Q: What is the starting design, and how does it sit on its target?

A: It is an 88-residue helical minibinder against an anti-anti-sigma factor from Saccharopolyspora. Structures and binding changes alike are computed predictions, not measurements.

Target: MVSNADSPGPVPPQRGGSRRAPGPAPGALRVRVFQPGEGVVVVQVEGELDLAARNLLTGPLNEQLEAAVTVLVLDLSHVTFINSEGAAALVEARRLAEGRRTELVLVSSRAVDRLLRLLELTGRFNYAAREESSAR

Starting binder: MSLLAQAGVAYARLMRNLRDDPEVRRIWSEYNERVREAFSRGDKAEAIKLQAEALGRIAEAVGDGEVRRVAERLRRYYERLLEEAEAQ

This is the structural model for those sequences.
Amino acid sequence: MVSNADSPGPVPPQRGGSRRAPGPAPGALRVRVFQPGEGVVVVQVEGELDLAARNLLTGPLNEQLEAAVTVLVLDLSHVTFINSEGAAALVEARRLAEGRRTELVLVSSRAVDRLLRLLELTGRFNYAAREESSAR
Amino acid sequence: MSLLAQAGVAYARLMRNLRDDPEVRRIWSEYNERVREAFSRGDKAEAIKLQAEALGRIAEAVGDGEVRRVAERLRRYYERLLEEAEAQ
């Protein structure tokens, strides 16, 4: 559904003093980082998680995991497509989280669930329960 | 999952509902400036208290359902943070 990609709600009012690159291609990855409290970080990901997006996601994830947070919630609920390179990025995040003793939790999506099952990686992660409304 | 992880998941879901529920968005926007002001003057306890208060109002304003439970879980998390800070 296109409404999630066009919603103005997830972008806080921000003033950019720098020039902005031309807008990303349709379906491009968007990453936001929130800190709801000490020791917990939420990384929200929207769009398509592929090779190009892996590079965009790796830096923010490494920064958060290097900060020795206790919990990292990786919210993939708005990821609409993922390929094997995207799955590799998730496996790498899990490895780094284990090395830092960070609890990594995935909020999944149908696309992510399907690919992880195909690659027999489902059991490698901890999942939050999915919201049932996303099934429609 | 730990309690902290459950709070983080609840936060992620609430942030998505801010996009989709104008009442949740309205309540949260009433508190955002006050929370930022409290942080800017170094008053972490007041900021945490305001966040908990906003979540209580969100829980009252929404009917039955997932959003109400999410807001309540986050409120309890913030209240525990406040208790821990005051115990030190």

The binder's first helix lies across target strands. Its Leu4, Ala5 and Val9 cover a hydrophobic patch including target Val40, Val71, Val73 and Val107, and its Tyr11 rests against target Phe34 and Pro36. Further along, binder Arg16 and Arg19 form salt bridges with target Asp75 and Glu46, respectively. This design is the first baseline, and each improvement replaces it.

Q: Were the binder to carry M15E/L81V, how would it fare?

A: Likely worse than the baseline. Binder Met15 only grazes target Phe34 and Gln44, and binder Leu81 has no steady contact. The variant cannot be placed confidently, and neither mutation can be singled out.

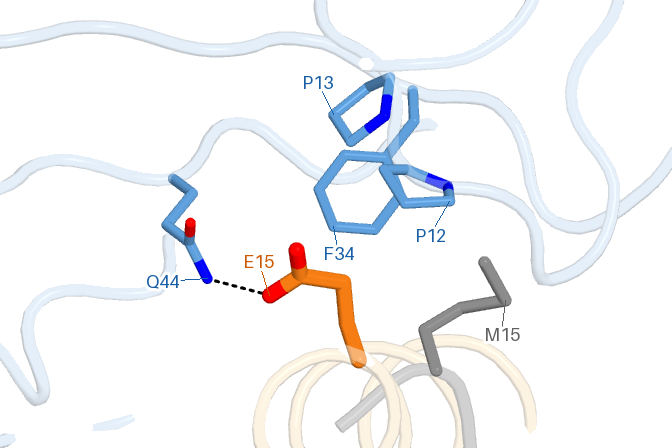
M15E beside target Phe34 and Gln44, with the old side chain gray, the new one orange and target residues blue. In every panel, a dashed line is a polar contact in that particular model; the discussion ignores those that don't recur across predictions.

Q: Would E30G help or hurt the interaction?

A: It is predicted to hurt, leaving the pose uncertain. Binder Glu30 makes no lasting target contact, but glycine's flexibility may destabilize the second helix, where it sits.

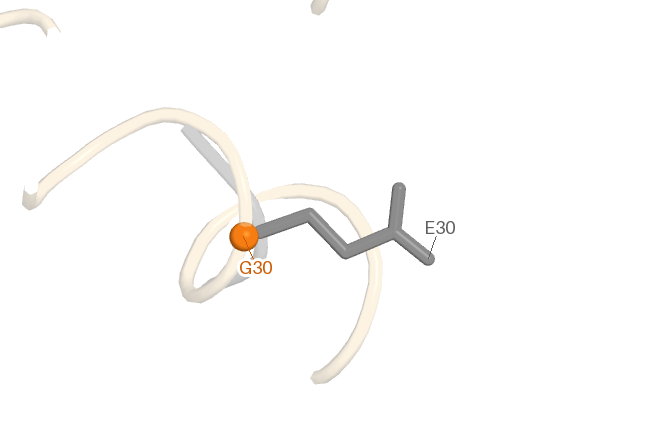
E30G laid onto the earlier pose, with no target residue close enough to draw.

Q: Is the interaction likely to be reinforced by R13I/M15E?

A: Yes, likely reinforced, and this becomes the baseline. Binder Glu15 forms a salt bridge with target Arg32, hydrogen-bonds to Gln44 and packs against Phe34, plausibly suiting this partly polar spot better than methionine. Binder Ile13 gives up arginine's hydrogen bond to the target Ala129 backbone. The pose shifts, and binder Arg16 loses its bridge to target Asp75. Credit belongs to the pair.

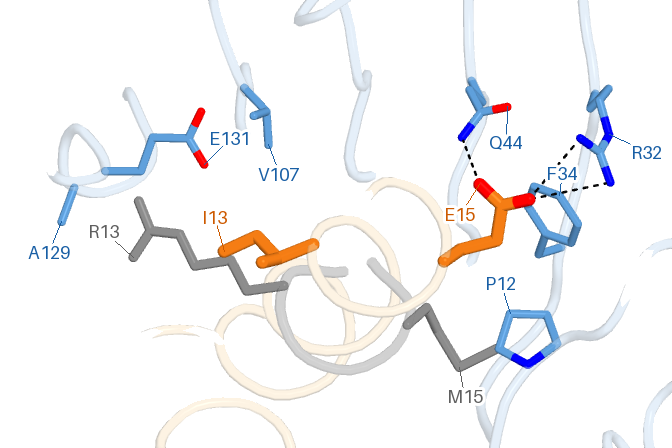
R13I/M15E with target Arg32, Phe34, Gln44 and Ala129.

Q: Does the A5T/N17L variant bind less well than the baseline?

A: Yes, far less well in the prediction, with no reliable pose. Binder Ala5 packs against target Val71, where threonine's branched, polar side chain may fit poorly. Binder Asn17 has no steady contact, but its replacement could also matter.

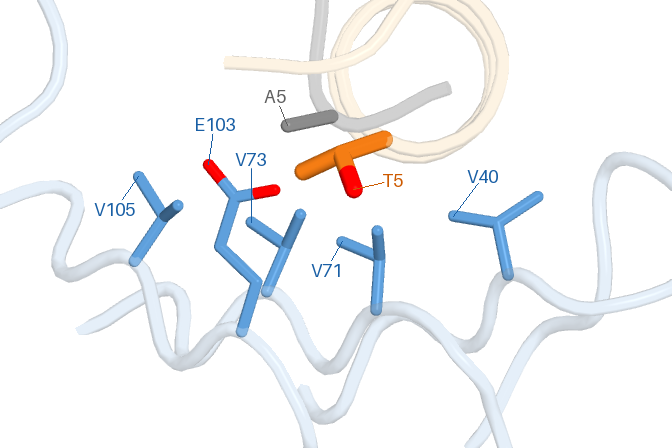
A5T laid onto the earlier pose, near target Val71, Glu103 and Val105.

Q: Does G8V weaken binding?

A: Yes, sharply, according to the prediction, and the pose becomes uncertain. Binder Gly8 faces target Pro36, Val40, Val42 and Val73, touching them lightly. Valine is probably too bulky where the helix passes so close.

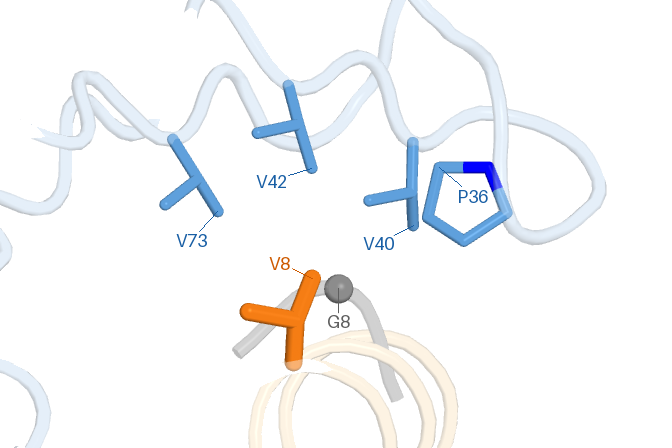
G8V among target Pro36, Val40, Val42 and Val73.

Q: Any binding penalty from I13R?

A: Yes, a predicted penalty. Restoring arginine leaves M15E as the only mutation, and no dependable pose emerges. Isoleucine therefore helps in this background, though it has no steady target contact to explain why.

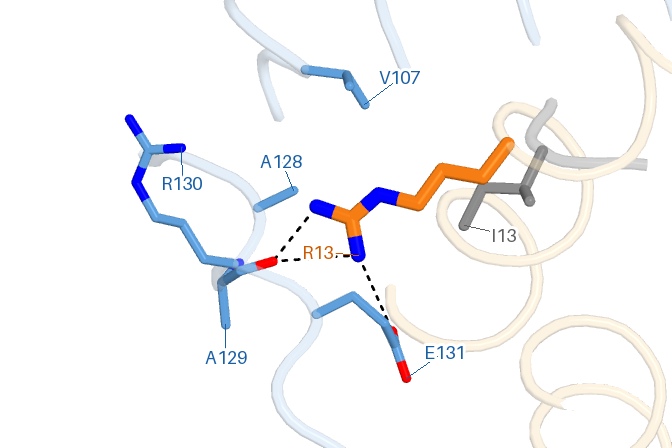
I13R near target Val107, Ala128, Ala129 and Glu131.

Q: How would a binder carrying Q6R/G8A/I48L fare?

A: Likely better, so all three carry forward. Binder Arg6 makes a salt bridge with target Glu132, where glutamine had no steady partner. Binder Ala8 brushes target Val40, Val42, Val71 and Val73, its methyl apparently small enough to fit. Binder position 48 stays off the interface. In the shifted pose, binder Ala12 packs against target Val42 and binder Arg16 regains target Asp75, while binder Tyr78 loses a hydrogen bond to target Pro36. No mutation's share is isolated.

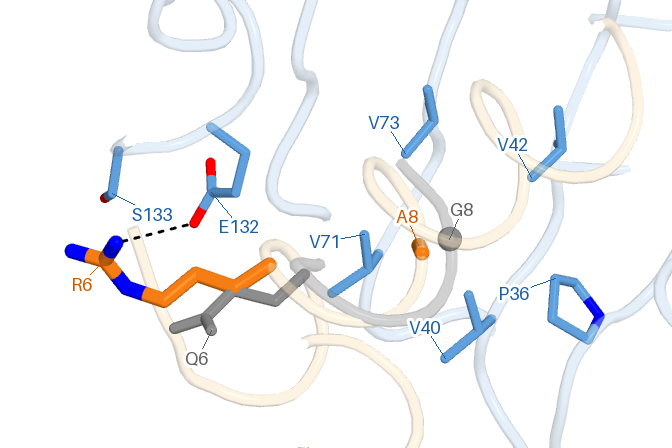
Q6R and G8A with target Glu132, Val40, Val42, Val71 and Val73.

Q: Would E15W/R73H help or hurt?

A: It is expected to hurt greatly, and the binder has no convincing placement. Tryptophan cannot reproduce binder Glu15's salt bridge with target Arg32. Histidine may be too short for the hydrogen bonds that binder Arg73, in the fourth helix, makes to the backbone of target Glu131 and Glu132. Either could be responsible.

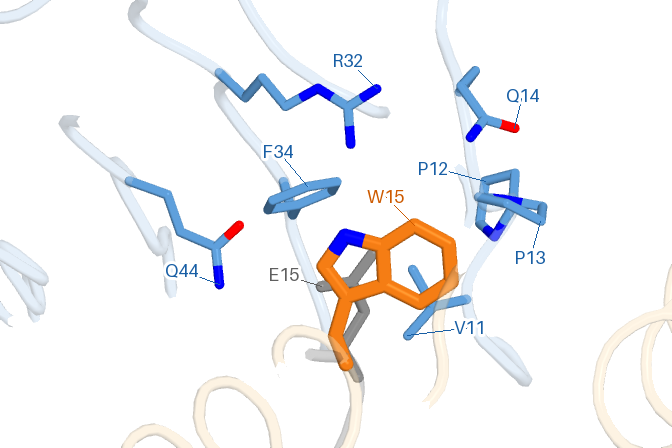
E15W near target Pro12, Arg32, Phe34 and Gln44.

Q: Is the interaction likely to be reinforced by E15V?

A: No, likely badly undermined, with the pose in doubt. This isolates binder position 15. Valine lacks both the charge to pair with target Arg32 and the reach of glutamate, which suggests that hydrophobicity beside target Phe34 is not enough.

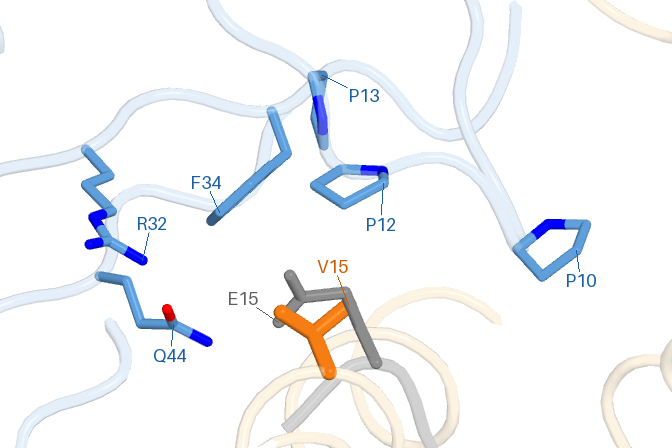
E15V near target Arg32, Phe34 and Gln44.

Q: Does the L14M/E66D/R73Y variant bind less well?

A: Yes, much less well, as modelled. The pose shifts, and binder Tyr73 keeps none of arginine's contacts with target Glu131 and Glu132. Binder Asp66 loses glutamate's faint touch on target Glu131 and Ser134, while binder position 14 has no steady contact either way. The lost hydrogen bonds are a plausible but unseparated cause.

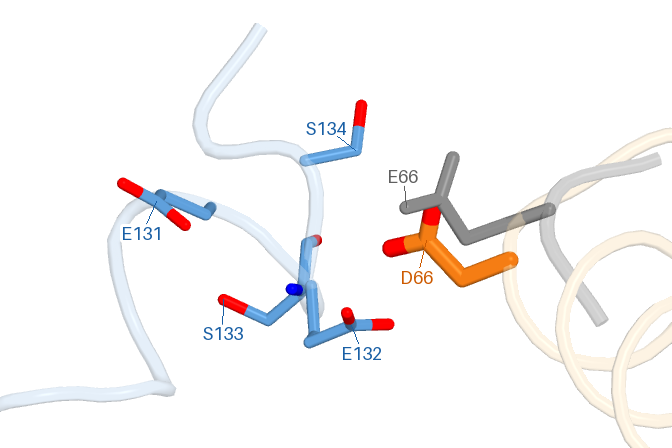
E66D near target Glu131, Glu132, Ser133 and Ser134.

Q: Does Y77R weaken binding?

A: Yes, a large drop is predicted. Binder Tyr77, in the fourth helix, packs against target Glu132 and hydrogen-bonds to it. Arginine holds no steady contact despite its complementary charge, so the ring's shape and hydroxyl placement seem to matter more. Binder Tyr11 also loses its packing against target Pro10.

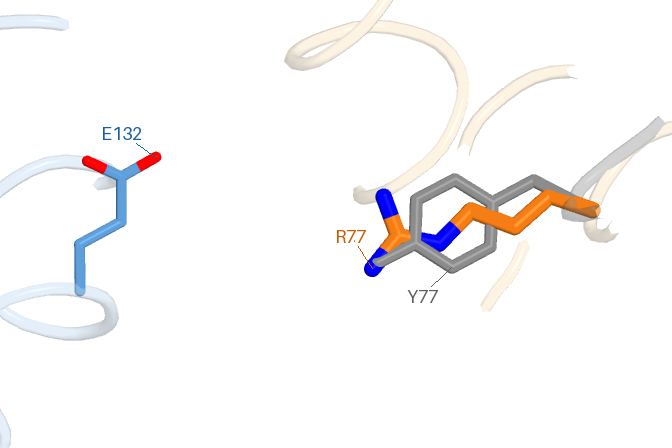
Y77R beside target Glu132.

Q: Any penalty from R6L/R19E/E66L?

A: Yes, a heavy computed penalty, without a trustworthy pose. Leucine cannot keep binder Arg6's bridge to target Glu132. Binder Arg19 hydrogen-bonds to target Gln44 near the like-charged Arg32; glutamate might relieve that repulsion but meet another from target Glu46. Binder Glu66 has only glancing contacts. The effects cannot be separated.

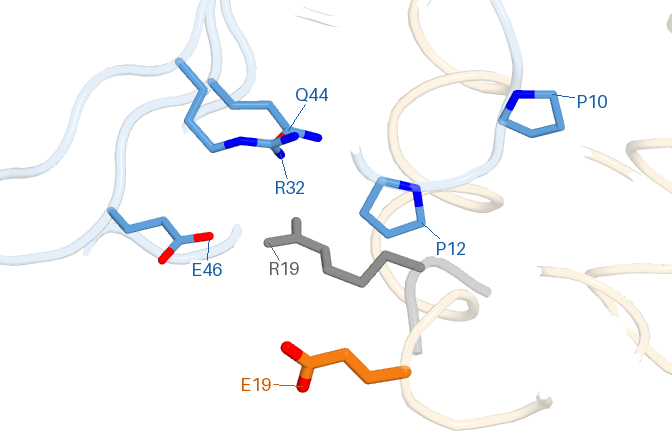
R19E laid onto the earlier pose, near target Arg32, Gln44 and Glu46.

Q: Were the binder to carry V9R/Q51D, how would it fare?

A: Likely far worse, and its placement is uncertain. Binder Val9 nestles against target Val73, Val107 and Ala128, a poor setting for a long, charged side chain. Binder Gln51 hydrogen-bonds to the target Pro36 backbone, and aspartate lacks its amide donor. Both may contribute.

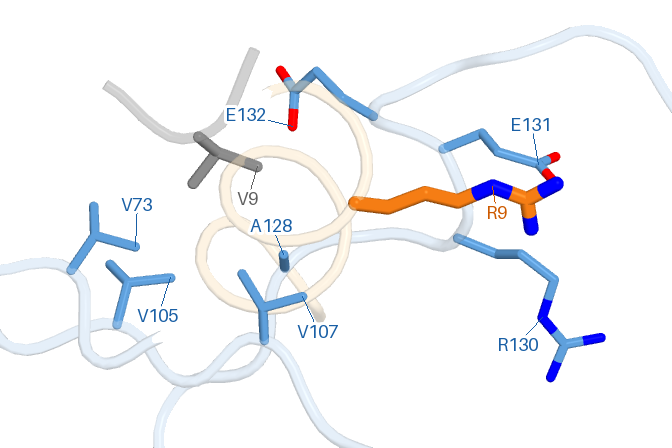
V9R laid onto the earlier pose, near target Val73, Val107 and Ala128.

Q: Would I13R help or hurt on this baseline?

A: It is predicted to help greatly, and it carries forward. Binder Arg13 only skims target Glu131, where isoleucine had no steady contact, and binder Tyr11 loses contacts with target Gly9 and Pro10. That hardly explains the gain. The same mutation hurt before Q6R/G8A/I48L, so its effect depends on the surrounding design.

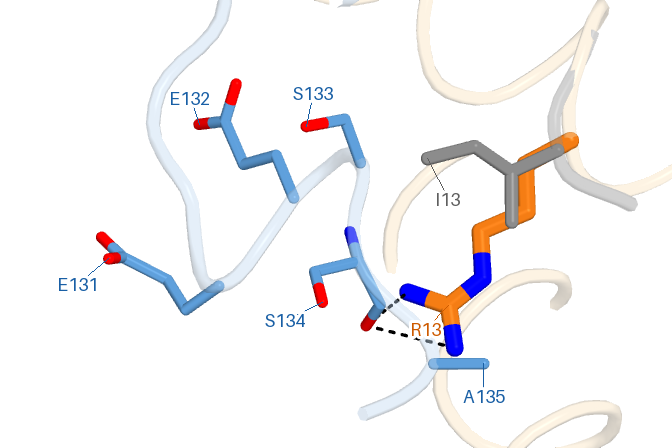
I13R near target Glu131, Glu132, Ser133 and Ser134.

Q: Is the interaction likely to be reinforced by L4A?

A: No, likely severely undermined. Binder Leu4 packs against target Val40, Thr70 and Val71, whereas alanine barely reaches the valines. The pose shifts, and binder Phe39 leaves target Gly37. Leucine's bulk probably anchors this end of the helix.

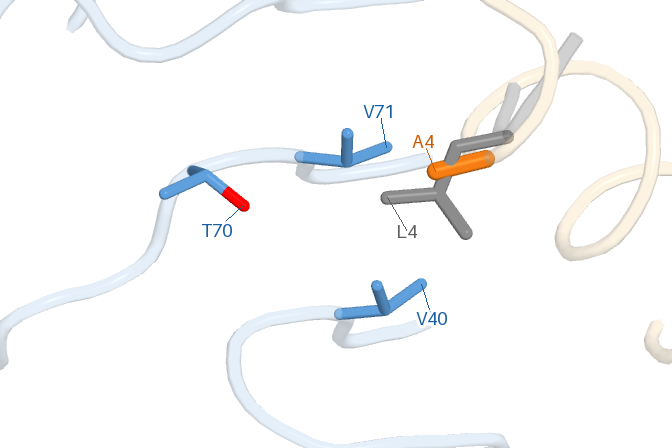
L4A with target Val40, Thr70 and Val71.

Q: Does the A5T/V67L variant bind less well?

A: Yes, far less well by prediction, with no settled pose. Binder Val67 has no steady target contact, while binder Ala5 sits against target Val71. Both variants containing A5T fare poorly, which casts suspicion on threonine, though it never appears alone.

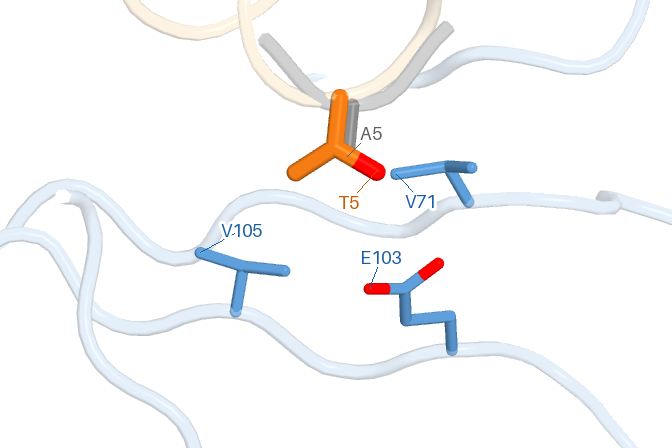
A5T near target Val71, Glu103 and Val105.

Q: Does R16H/V24F weaken binding?

A: Yes, the predicted loss is large. Binder His16 keeps arginine's hydrogen bond and packing with target His78 but loses the salt bridges to Glu46 and Asp75. Binder Phe24 gains a contact with target Pro8. The shorter, mostly neutral histidine is the likelier cause, though the mutations come together.

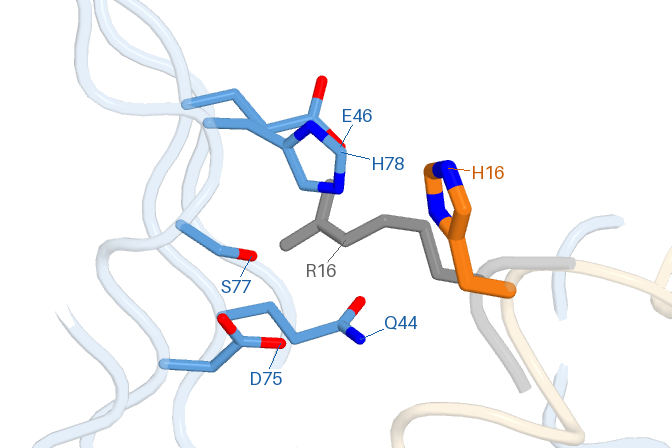
R16H with target Glu46, Asp75 and His78.

Q: Which design comes out best overall?

A: The one carrying Q6R/G8A/M15E/I48L, with its original Arg13 restored. It is predicted to bind far better than the start, with a confidently modelled interface.

Final binder: MSLLARAAVAYARLERNLRDDPEVRRIWSEYNERVREAFSRGDKAEALKLQAEALGRIAEAVGDGEVRRVAERLRRYYERLLEEAEAQ

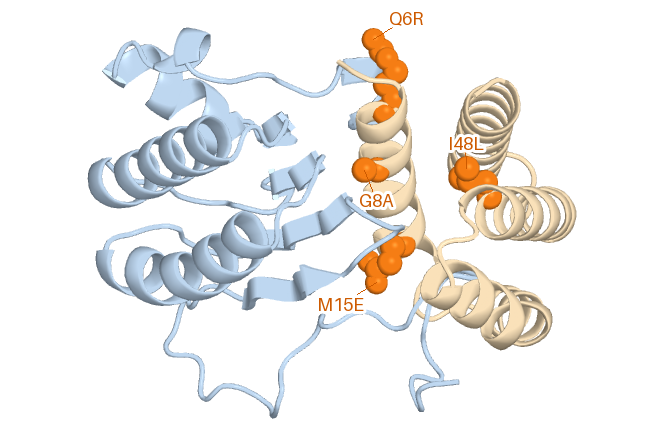
The final complex, with the target pale blue, the binder pale orange and side chains that differ from the start as orange spheres.

Q: What does this target want from a binder?

A: The predictions favor a first helix fitted closely to the target's valine patch: bulky hydrophobic Leu4, compact Ala5 and Val9, and a small residue at position 8. Beyond that patch they favor matched charges, with binder Glu15 facing target Arg32 and binder Arg16 reaching target Glu46 and Asp75. Binder Arg13 is favored only alongside Q6R/G8A/I48L. Binder Tyr77 is worth keeping, and perhaps Arg6 and Arg73, although their contacts around target Glu132 are not among the final model's main ones.

The predictions disfavor shrinking Leu4, crowding position 8 with valine, replacing Glu15 with a hydrophobic residue, and putting glycine at position 30 in the second helix. More tentatively, they argue against threonine at 5, arginine at 9 and histidine at 16.